Client: The target is a sigma factor from Micromonospora.

Target sequence: MDGAEPAFEEFVRARWTSPVRYGYVLTGSPHDAADLAQEALARLGSAWPRVVRRDNPDAYVRTTMARLHISW

Starting nanobody: QVQLQESGGGLVQPGGSLRLSCAASGFTISMFNMGWFRQAPGKEREFVAASYSLDGTTNYADSVKGRFTISTDNAKNTVYLQMNSLNSGDTAVYYCAARGRFRRGPFTESTVRYWGQGTQVTVSS

Predicted structure:
């Protein structure tokens, strides 16, 4: 899986502002939004090969953030 | 468990150089902003350097600019501080620090999520 980590990093660099903005909608706090996005993107990274092949990474992050927010 | 372990400190003559290392375990440094702080005896801990992983930029305290360089090796999960032209004002315990990658604003103590235990640097003639 030598290419999976570089592709994930490129996704994060290109797309990170969307989950942070969504986190702000959910939490009302810039710091909490950053932390929520951080956790969701870390989980995406662990699941990257499966999600990029069979799912939408952006949707995965949003769903993960919503679930994390409810649990926290 | 999360751990930051500094190494490379020691005794050095004025004008000399040292390279500090900070090995991270329990997390991936590419998902964090990594930085260095230092604390001299009787003083508050102060910011030294930061590496911001989203855009690869670095920032330095004015007192170390041009003399210190922060760098990272993601493959080794390690962050470094190259310290050149050392003087007595650089004597301190140096701490590795990690802050979430997506946090913005100044890299201050209050934004640090993980701290290392520190390594002593002593500059004496």
């Amino acid at each position: 899986m030598d290419g999976a980590e570089p592709a994930f990093e490129e996704f994060v660099r290109a797309r990170w502002t969307s989950p942070v903005r969504y986190g702000y909608v959910l939490t009302g706090s810039p710091h909490d939004a950053a932390d929520l996005a951080q956790e969701a993107l870390a989980r995406l990274g662990s699941a990257w090969p499966r999600v990029v092949r069979r799912d939408n990474p952006d949707a995965y992050v949003r769903t993960t953030m919503a679930r994390l927010h409810i649990s926290w | 468990q999360v751990q930051l372990q500094e190494s490379g400190g020691g005794l050095v003559q004025p004008g000399g150089s040292l390279r500090l290392s900070c090995a991270a375990s329990g997390f991936t440094i590419s998902m964090f902003n990594m930085g260095w702080f230092r604390q001299a005896p009787g003083k508050e801990r102060e910011f030294v350097a930061a590496s911001y992983s989203l855009d690869g930029t670095t920032n330095y305290a004015d007192s170390v600019k041009g003399r210190f360089t922060i760098s990272t090796d993601n493959a080794k999960n390690t962050v470094y501080l190259q310290m050149n032209s050392l003087n007595s004002g650089d004597t301190a315990v140096y701490y590795c620090a990690a802050r979430g990658r997506f946090r913005r604003g100044p890299f201050t103590e209050s934004t640090v999520r993980y701290w290392g235990q520190g390594t002593q640097v002593t500059v004496s003639s």

Consultant: Every structure and every effect on binding here is computed rather than measured.

Client: Say what the binder substitutions T28S, G56Q and R103Y do to the interaction with the target.

Consultant: They are predicted to loosen it, so the starting nanobody remains the baseline. Binder T28 and G56 have no steady contacts, whereas R103 hydrogen-bonds to target H31 and forms a salt bridge with target D35. Losing those may matter, but the mutant has no reliable pose to confirm it.

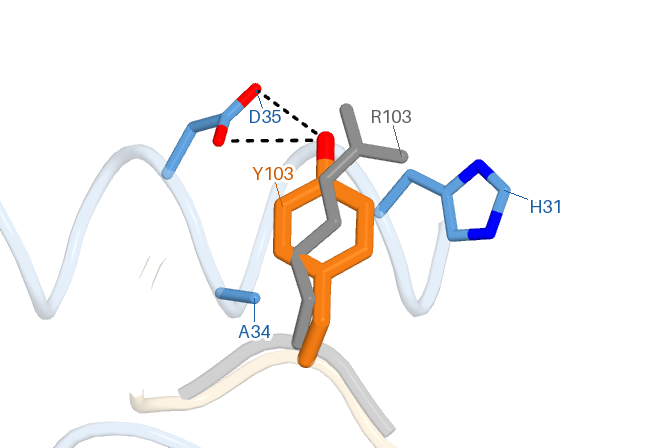
R103Y beside target H31, A34 and D35, with the old side chain gray, the new one orange and target residues blue. In every panel, a dashed line is a polar contact in that particular model; the text follows the consensus of the predictions, so the two can differ.

Client: How's binding affected by S30I, G100N and F102L?

Consultant: Positively, in the prediction, and this becomes the baseline. Binder S30 has no steady partner, but I30 rests against target A4, F8 and E9. Binder N100 leans on target Q38, which glycine only grazes. Binder L102 gives up phenylalanine's contacts with target V12, V20 and L41, keeps W16 and Q38, and adds A34, A37 and a backbone hydrogen bond to Q38. Binder M31 also settles against target V12 and Q38, while binder R103 loses its hydrogen bond to target H31. A closer fit along the helices may explain the gain, though no single substitution can take credit.

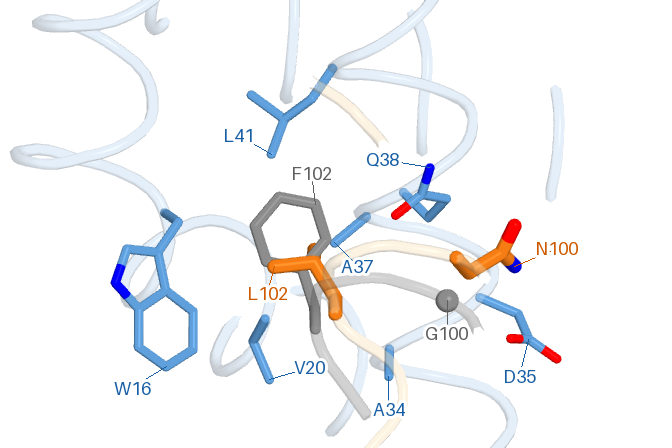
F102L and G100N among target W16, V20, A34, A37, Q38 and L41.

Client: Is the mutant with I30S, T57S and N100E predicted to be the better binder here?

Consultant: No, predicted far worse, with no dependable pose. Binder T57 has no steady contact to lose, but I30S removes the bulk lying against target A4, F8 and E9. N100E adds a negative charge by target Q38, which may sit poorly on a helix also carrying D35 and E39.

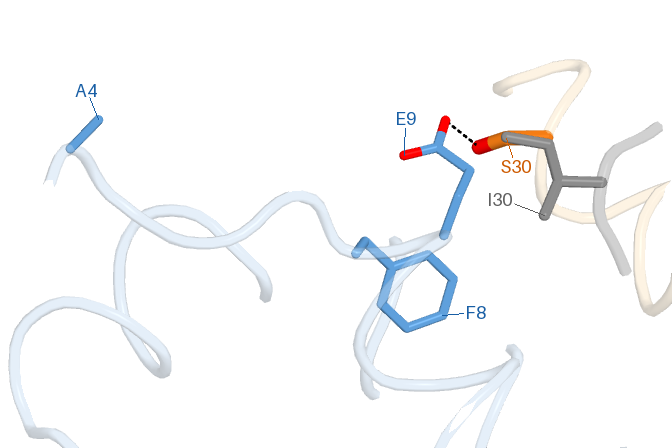
I30S beside target A4, F8 and E9.

Client: If F32Y and R103Y were made, would binding suffer?

Consultant: Yes, predicted binding would suffer badly. Binder position 32 only brushes target Q38 either way. Binder R103 just grazes target H31, whereas Y103 lies against target A34 and D35 and hydrogen-bonds to the latter. Binder N100 and L102 gain contacts with target A34 and V20, respectively. However, binder M31 leaves target V12, and binder R101 and L102 lose their backbone hydrogen bonds to target Q38. Those losses seem to outweigh the additions.

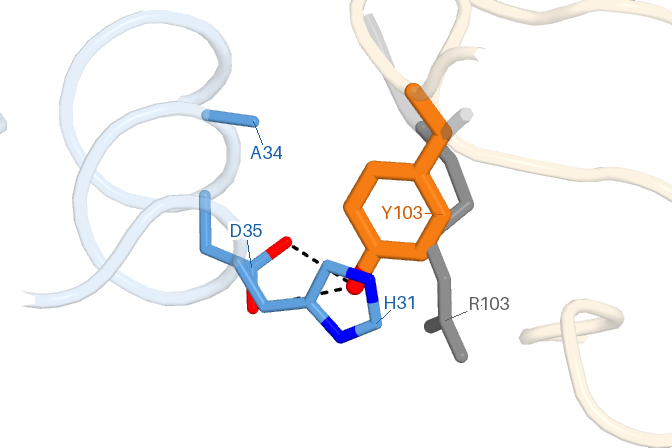
R103Y beside target H31, A34 and D35.

Client: If the binder carried N100L, R103E and R113L, would its binding get stronger?

Consultant: No, it is expected to weaken sharply instead. The binder loses the N100 amide beside target Q38 and the R113 salt bridge to target E39, while R103 has only a faint contact with target H31 to give up. Leucine offers neither hydrogen bonding nor charge from its side chain, a possible cause, though the new pose is uncertain.

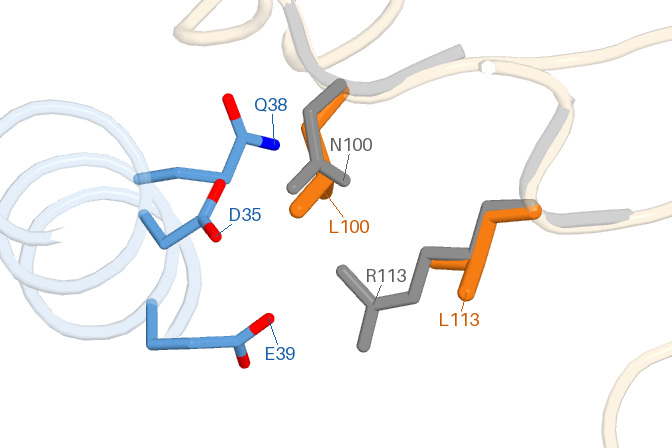
R113L and N100L, overlaid on the earlier design's pose, near target D35, Q38 and E39.

Client: Say what L54F and R103E do to the interaction.

Consultant: They tighten the modelled interaction, and both join the baseline. Binder F54 meets target W16 as leucine does, and its aromatic ring may suit the tryptophan better. Binder I30 also gains contact with target E5. Binder E103 trades a faint touch on target H31 for a place near the like-charged target D35. That looks unfavorable and doesn't explain the gain, so it may merely be tolerated.

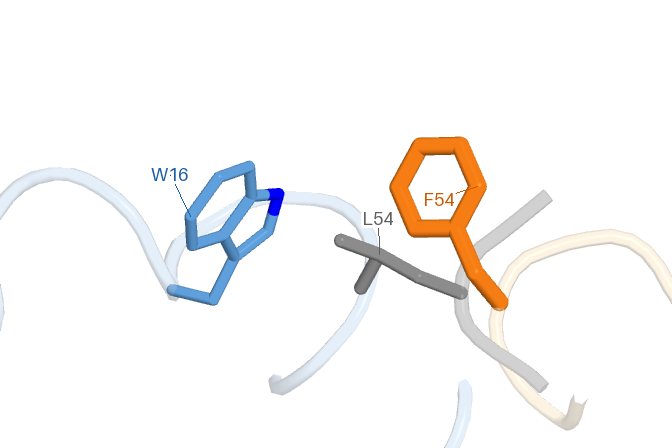
L54F beside target W16.

Client: How's binding affected by I30V and F32M?

Consultant: Very negatively, the prediction says. Valine shortens binder I30, which lies against target E5, F8 and E9, and methionine replaces the ring of binder F32, which only skims target Q38. That ring might support the loop's shape, but without a trustworthy pose the cause stays open.

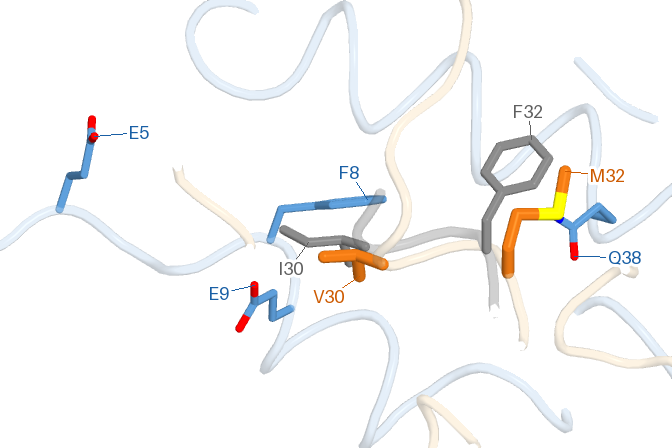
I30V and F32M near target E5, F8, E9 and Q38.

Client: Is the mutant with I30S, N100G and L102F predicted to bind better?

Consultant: No, predicted much worse, and it can't be placed reliably. Restoring these starting residues removes the isoleucine against target E5, F8 and E9, the asparagine against target Q38, and the leucine among target W16, A37 and Q38. This supports their value as a group without separating their roles.

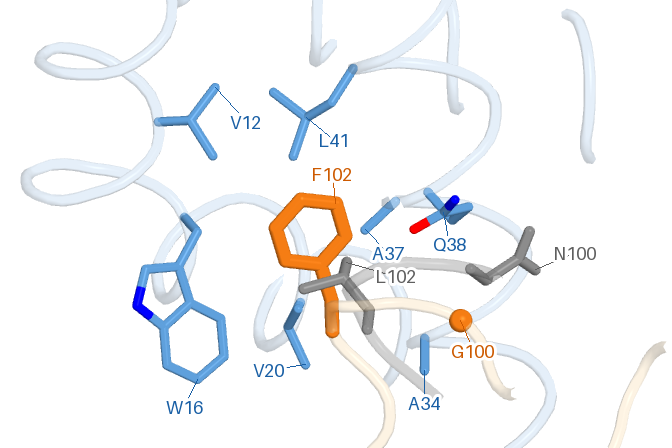
L102F and N100G among target V12, W16, V20, A37, Q38 and L41.

Client: If T28K, I30R and R113Q were made, would binding suffer?

Consultant: Yes, computed binding would suffer greatly. Binder T28 hardly reaches target F8, but I30R puts a long, charged side chain where a hydrophobic one meets that ring, and R113Q removes the charge paired with target E39. Either could hurt; the new contacts are unresolved.

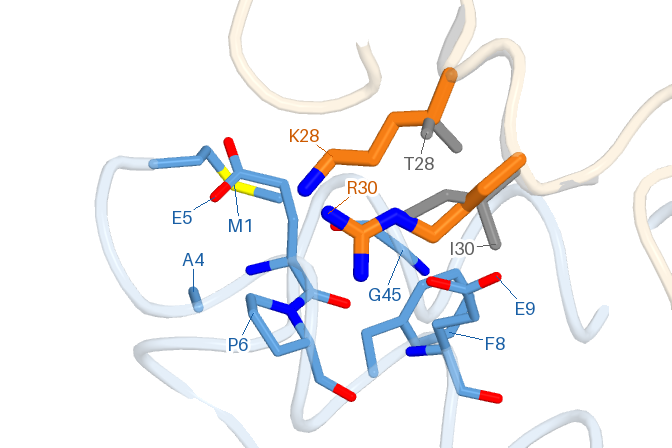
I30R and T28K, overlaid on the earlier design's pose, near target E5, F8, E9 and G45.

Client: If the binder carried S53K, R101S and L102Y, would it bind more strongly?

Consultant: No, predicted binding would weaken a great deal, with no clear pose. Binder S53 only brushes target E9. Binder R101 lies against target V12, binder L102 against target W16 and A37, and both make backbone hydrogen bonds to target Q38. Shrinking one side chain while enlarging its neighbor may shift that backbone.

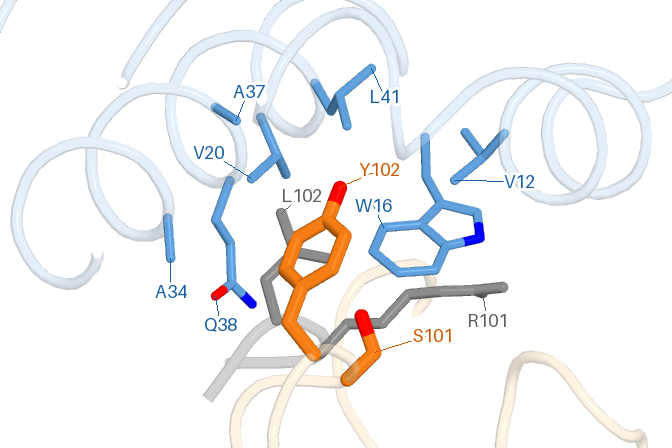
L102Y and R101S among target V12, W16, A37 and Q38.

Client: Say what M31L, F32S and L102N do to the interaction.

Consultant: They are predicted to loosen it severely, leaving the pose in doubt. Binder M31 nestles among target F8, V12, Q38, L41 and A42, where branched leucine may fit less well than flexible methionine. L102N puts a polar group by hydrophobic target W16 and A37, and F32S removes a ring that scarcely reaches target Q38.

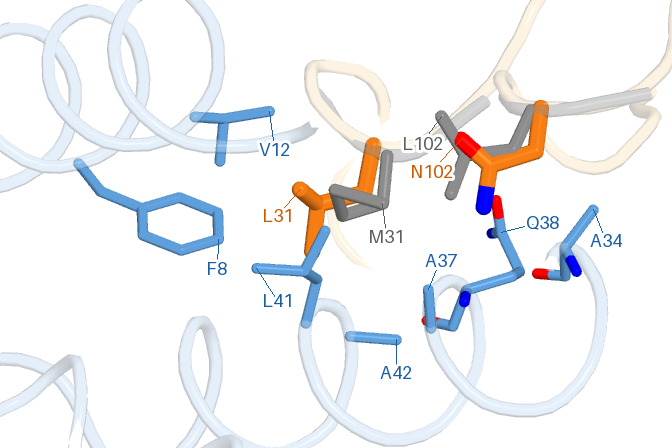
M31L and L102N, overlaid on the earlier design's pose, among target F8, V12, A37, Q38 and L41.

Client: How's binding affected by I30N, M31W and L102T?

Consultant: Very negatively, as modelled. Binder I30 and L102, which cover target F8 and W16 respectively, both turn polar, and tryptophan may be too large for the space binder M31 fills. No convincing pose emerges to tell these explanations apart.

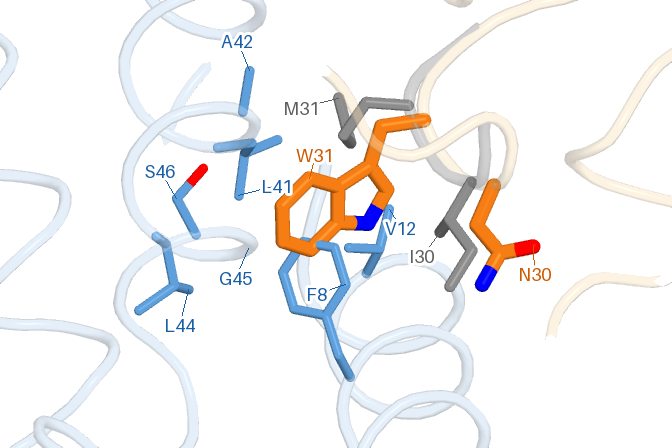
M31W and I30N, overlaid on the earlier design's pose, near target F8, V12, L41 and A42.

Client: Is the mutant with M31T, R101D and L102F predicted to be the better binder?

Consultant: No, predicted far worse, and its placement is unclear. Threonine probably can't match methionine's reach from target F8 to L41. Aspartate shortens the side chain against target V12 and reverses its charge on an acidic surface, while phenylalanine returns a bulkier group to the site by target W16.

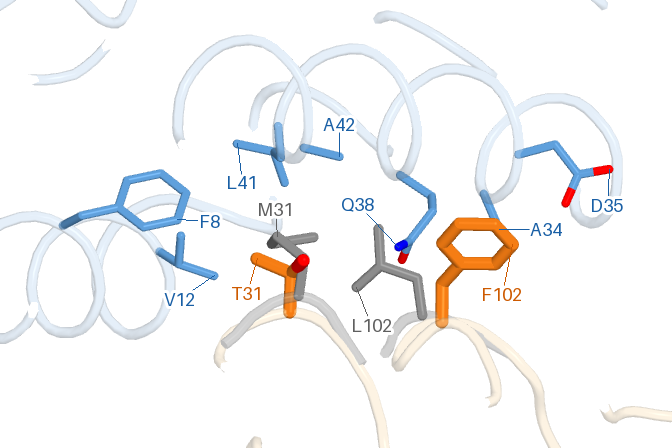
L102F and M31T, overlaid on the earlier design's pose, among target F8, V12, Q38 and L41.

Client: If N100I and R113H were made, would binding suffer?

Consultant: Yes, it is expected to suffer heavily. Isoleucine replaces the polar side chain against target Q38, and histidine, shorter than arginine and mostly neutral, is unlikely to keep the salt bridge to target E39. That is inferred from the baseline, since the mutant has no settled pose.

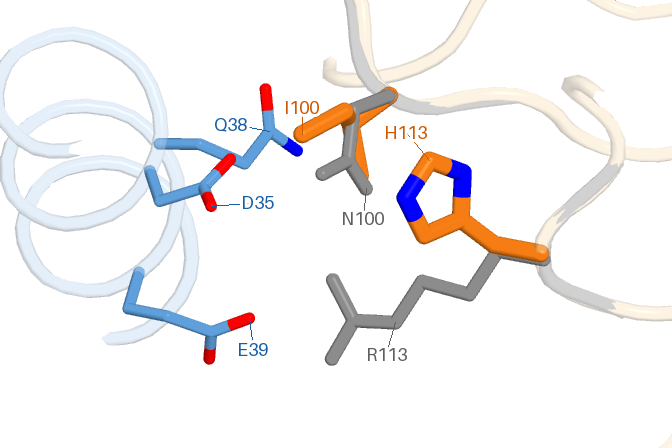
N100I and R113H, overlaid on the earlier design's pose, near target D35, Q38 and E39.

Client: If the binder carried T28H, F32W and F54N, would its binding get stronger?

Consultant: No, modelled binding would become much weaker. F54N replaces the ring against target W16 with a small polar group. Binder T28 and F32 only graze target F8 and Q38, respectively, and larger residues there might crowd the interface, though the pose is too uncertain to tell.

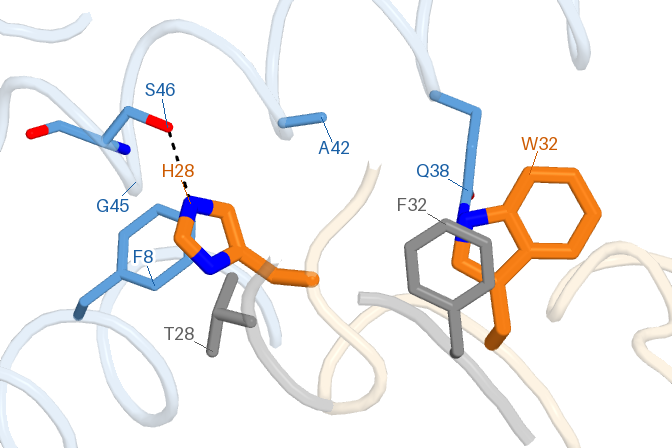
T28H and F32W near target F8, Q38, A42 and G45.

Client: Say what I30V, F32Y and N100G do to the interaction.

Consultant: They loosen it in the prediction. Binder V30 keeps target F8 and E9 but loses E5, binder G100 scarcely reaches target Q38, and binder Y32 adds only a light touch on target A42. Binder T28 settles against target F8 and G45, but binder R101 comes near the like-charged target R13. Thinner packing at positions 30 and 100, plus that repulsion, may account for the decline.

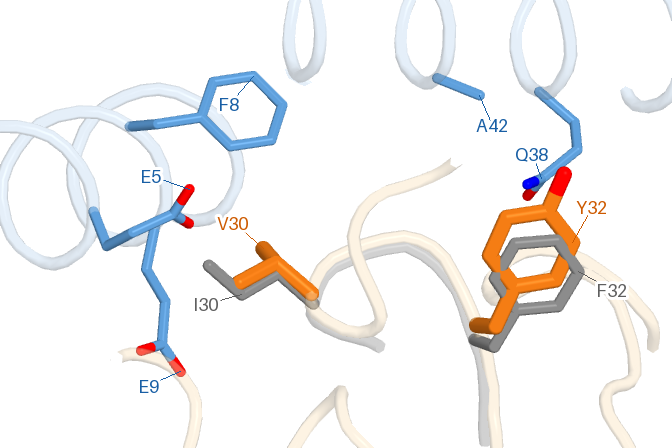
I30V and F32Y near target E5, F8, E9, Q38 and A42.

Client: How's binding affected by M31Y and F54W?

Consultant: Very negatively, by prediction, with no credible pose. Both enlarge a binder side chain already in contact: M31 among target F8, V12 and L41, and F54 against target W16. Crowding is plausible, but neither substitution can be singled out.

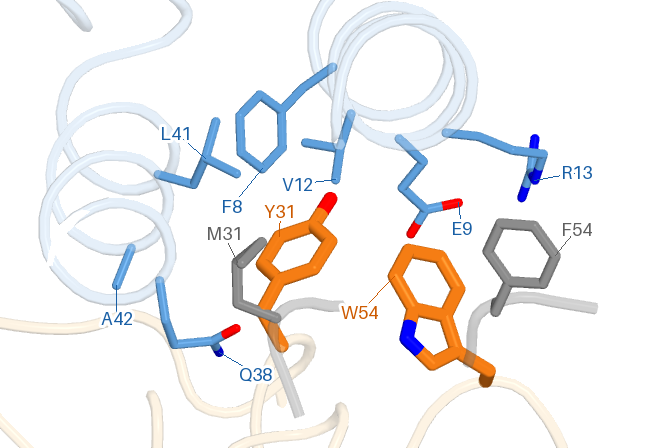
M31Y and F54W near target F8, V12, R13, Q38 and L41.

Client: Which design comes out best overall?

Consultant: The baseline carrying S30I, L54F, G100N, F102L and R103E. It is predicted to bind far better than the start, and its interface is modelled with confidence.

Final sequence: QVQLQESGGGLVQPGGSLRLSCAASGFTIIMFNMGWFRQAPGKEREFVAASYSFDGTTNYADSVKGRFTISTDNAKNTVYLQMNSLNSGDTAVYYCAARNRLERGPFTESTVRYWGQGTQVTVSS

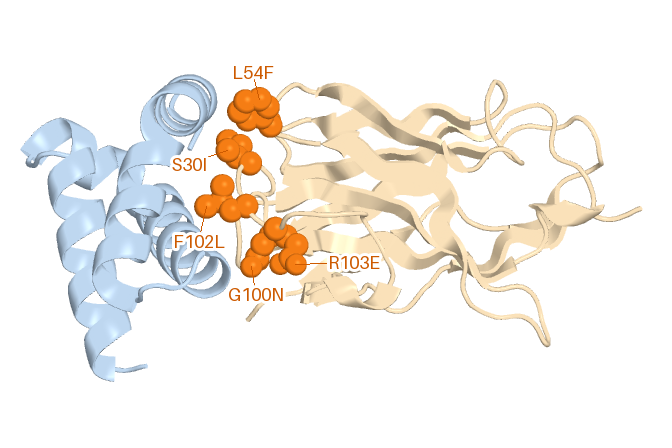
The whole final complex, with the target pale blue, the binder pale orange and side chains that differ from the start as orange spheres.

Client: What does this target want from a binder?

Consultant: The predictions favor well-sized hydrophobic side chains against its helices: binder I30 by target F8, flexible binder M31 among target F8, V12, L41 and A42, and binder F54 and L102 against target W16. Target Q38 is the polar anchor, meeting the side chain of binder N100 and making backbone hydrogen bonds with binder M31, R101 and L102. Binder R113 supplies a positive charge for target E39, and the binder's framework N74 hydrogen-bonds to target E9. Binder position 103 need not be positive.

Because the substitutions come in groups, individual preferences remain inferences. Still, the predictions favor keeping binder F32 and R101, and avoiding small or polar residues at binder positions 30, 54 and 102, branched or aromatic ones at 31, loss of charge at 113, and anything that disturbs the backbone hydrogen bonds to target Q38.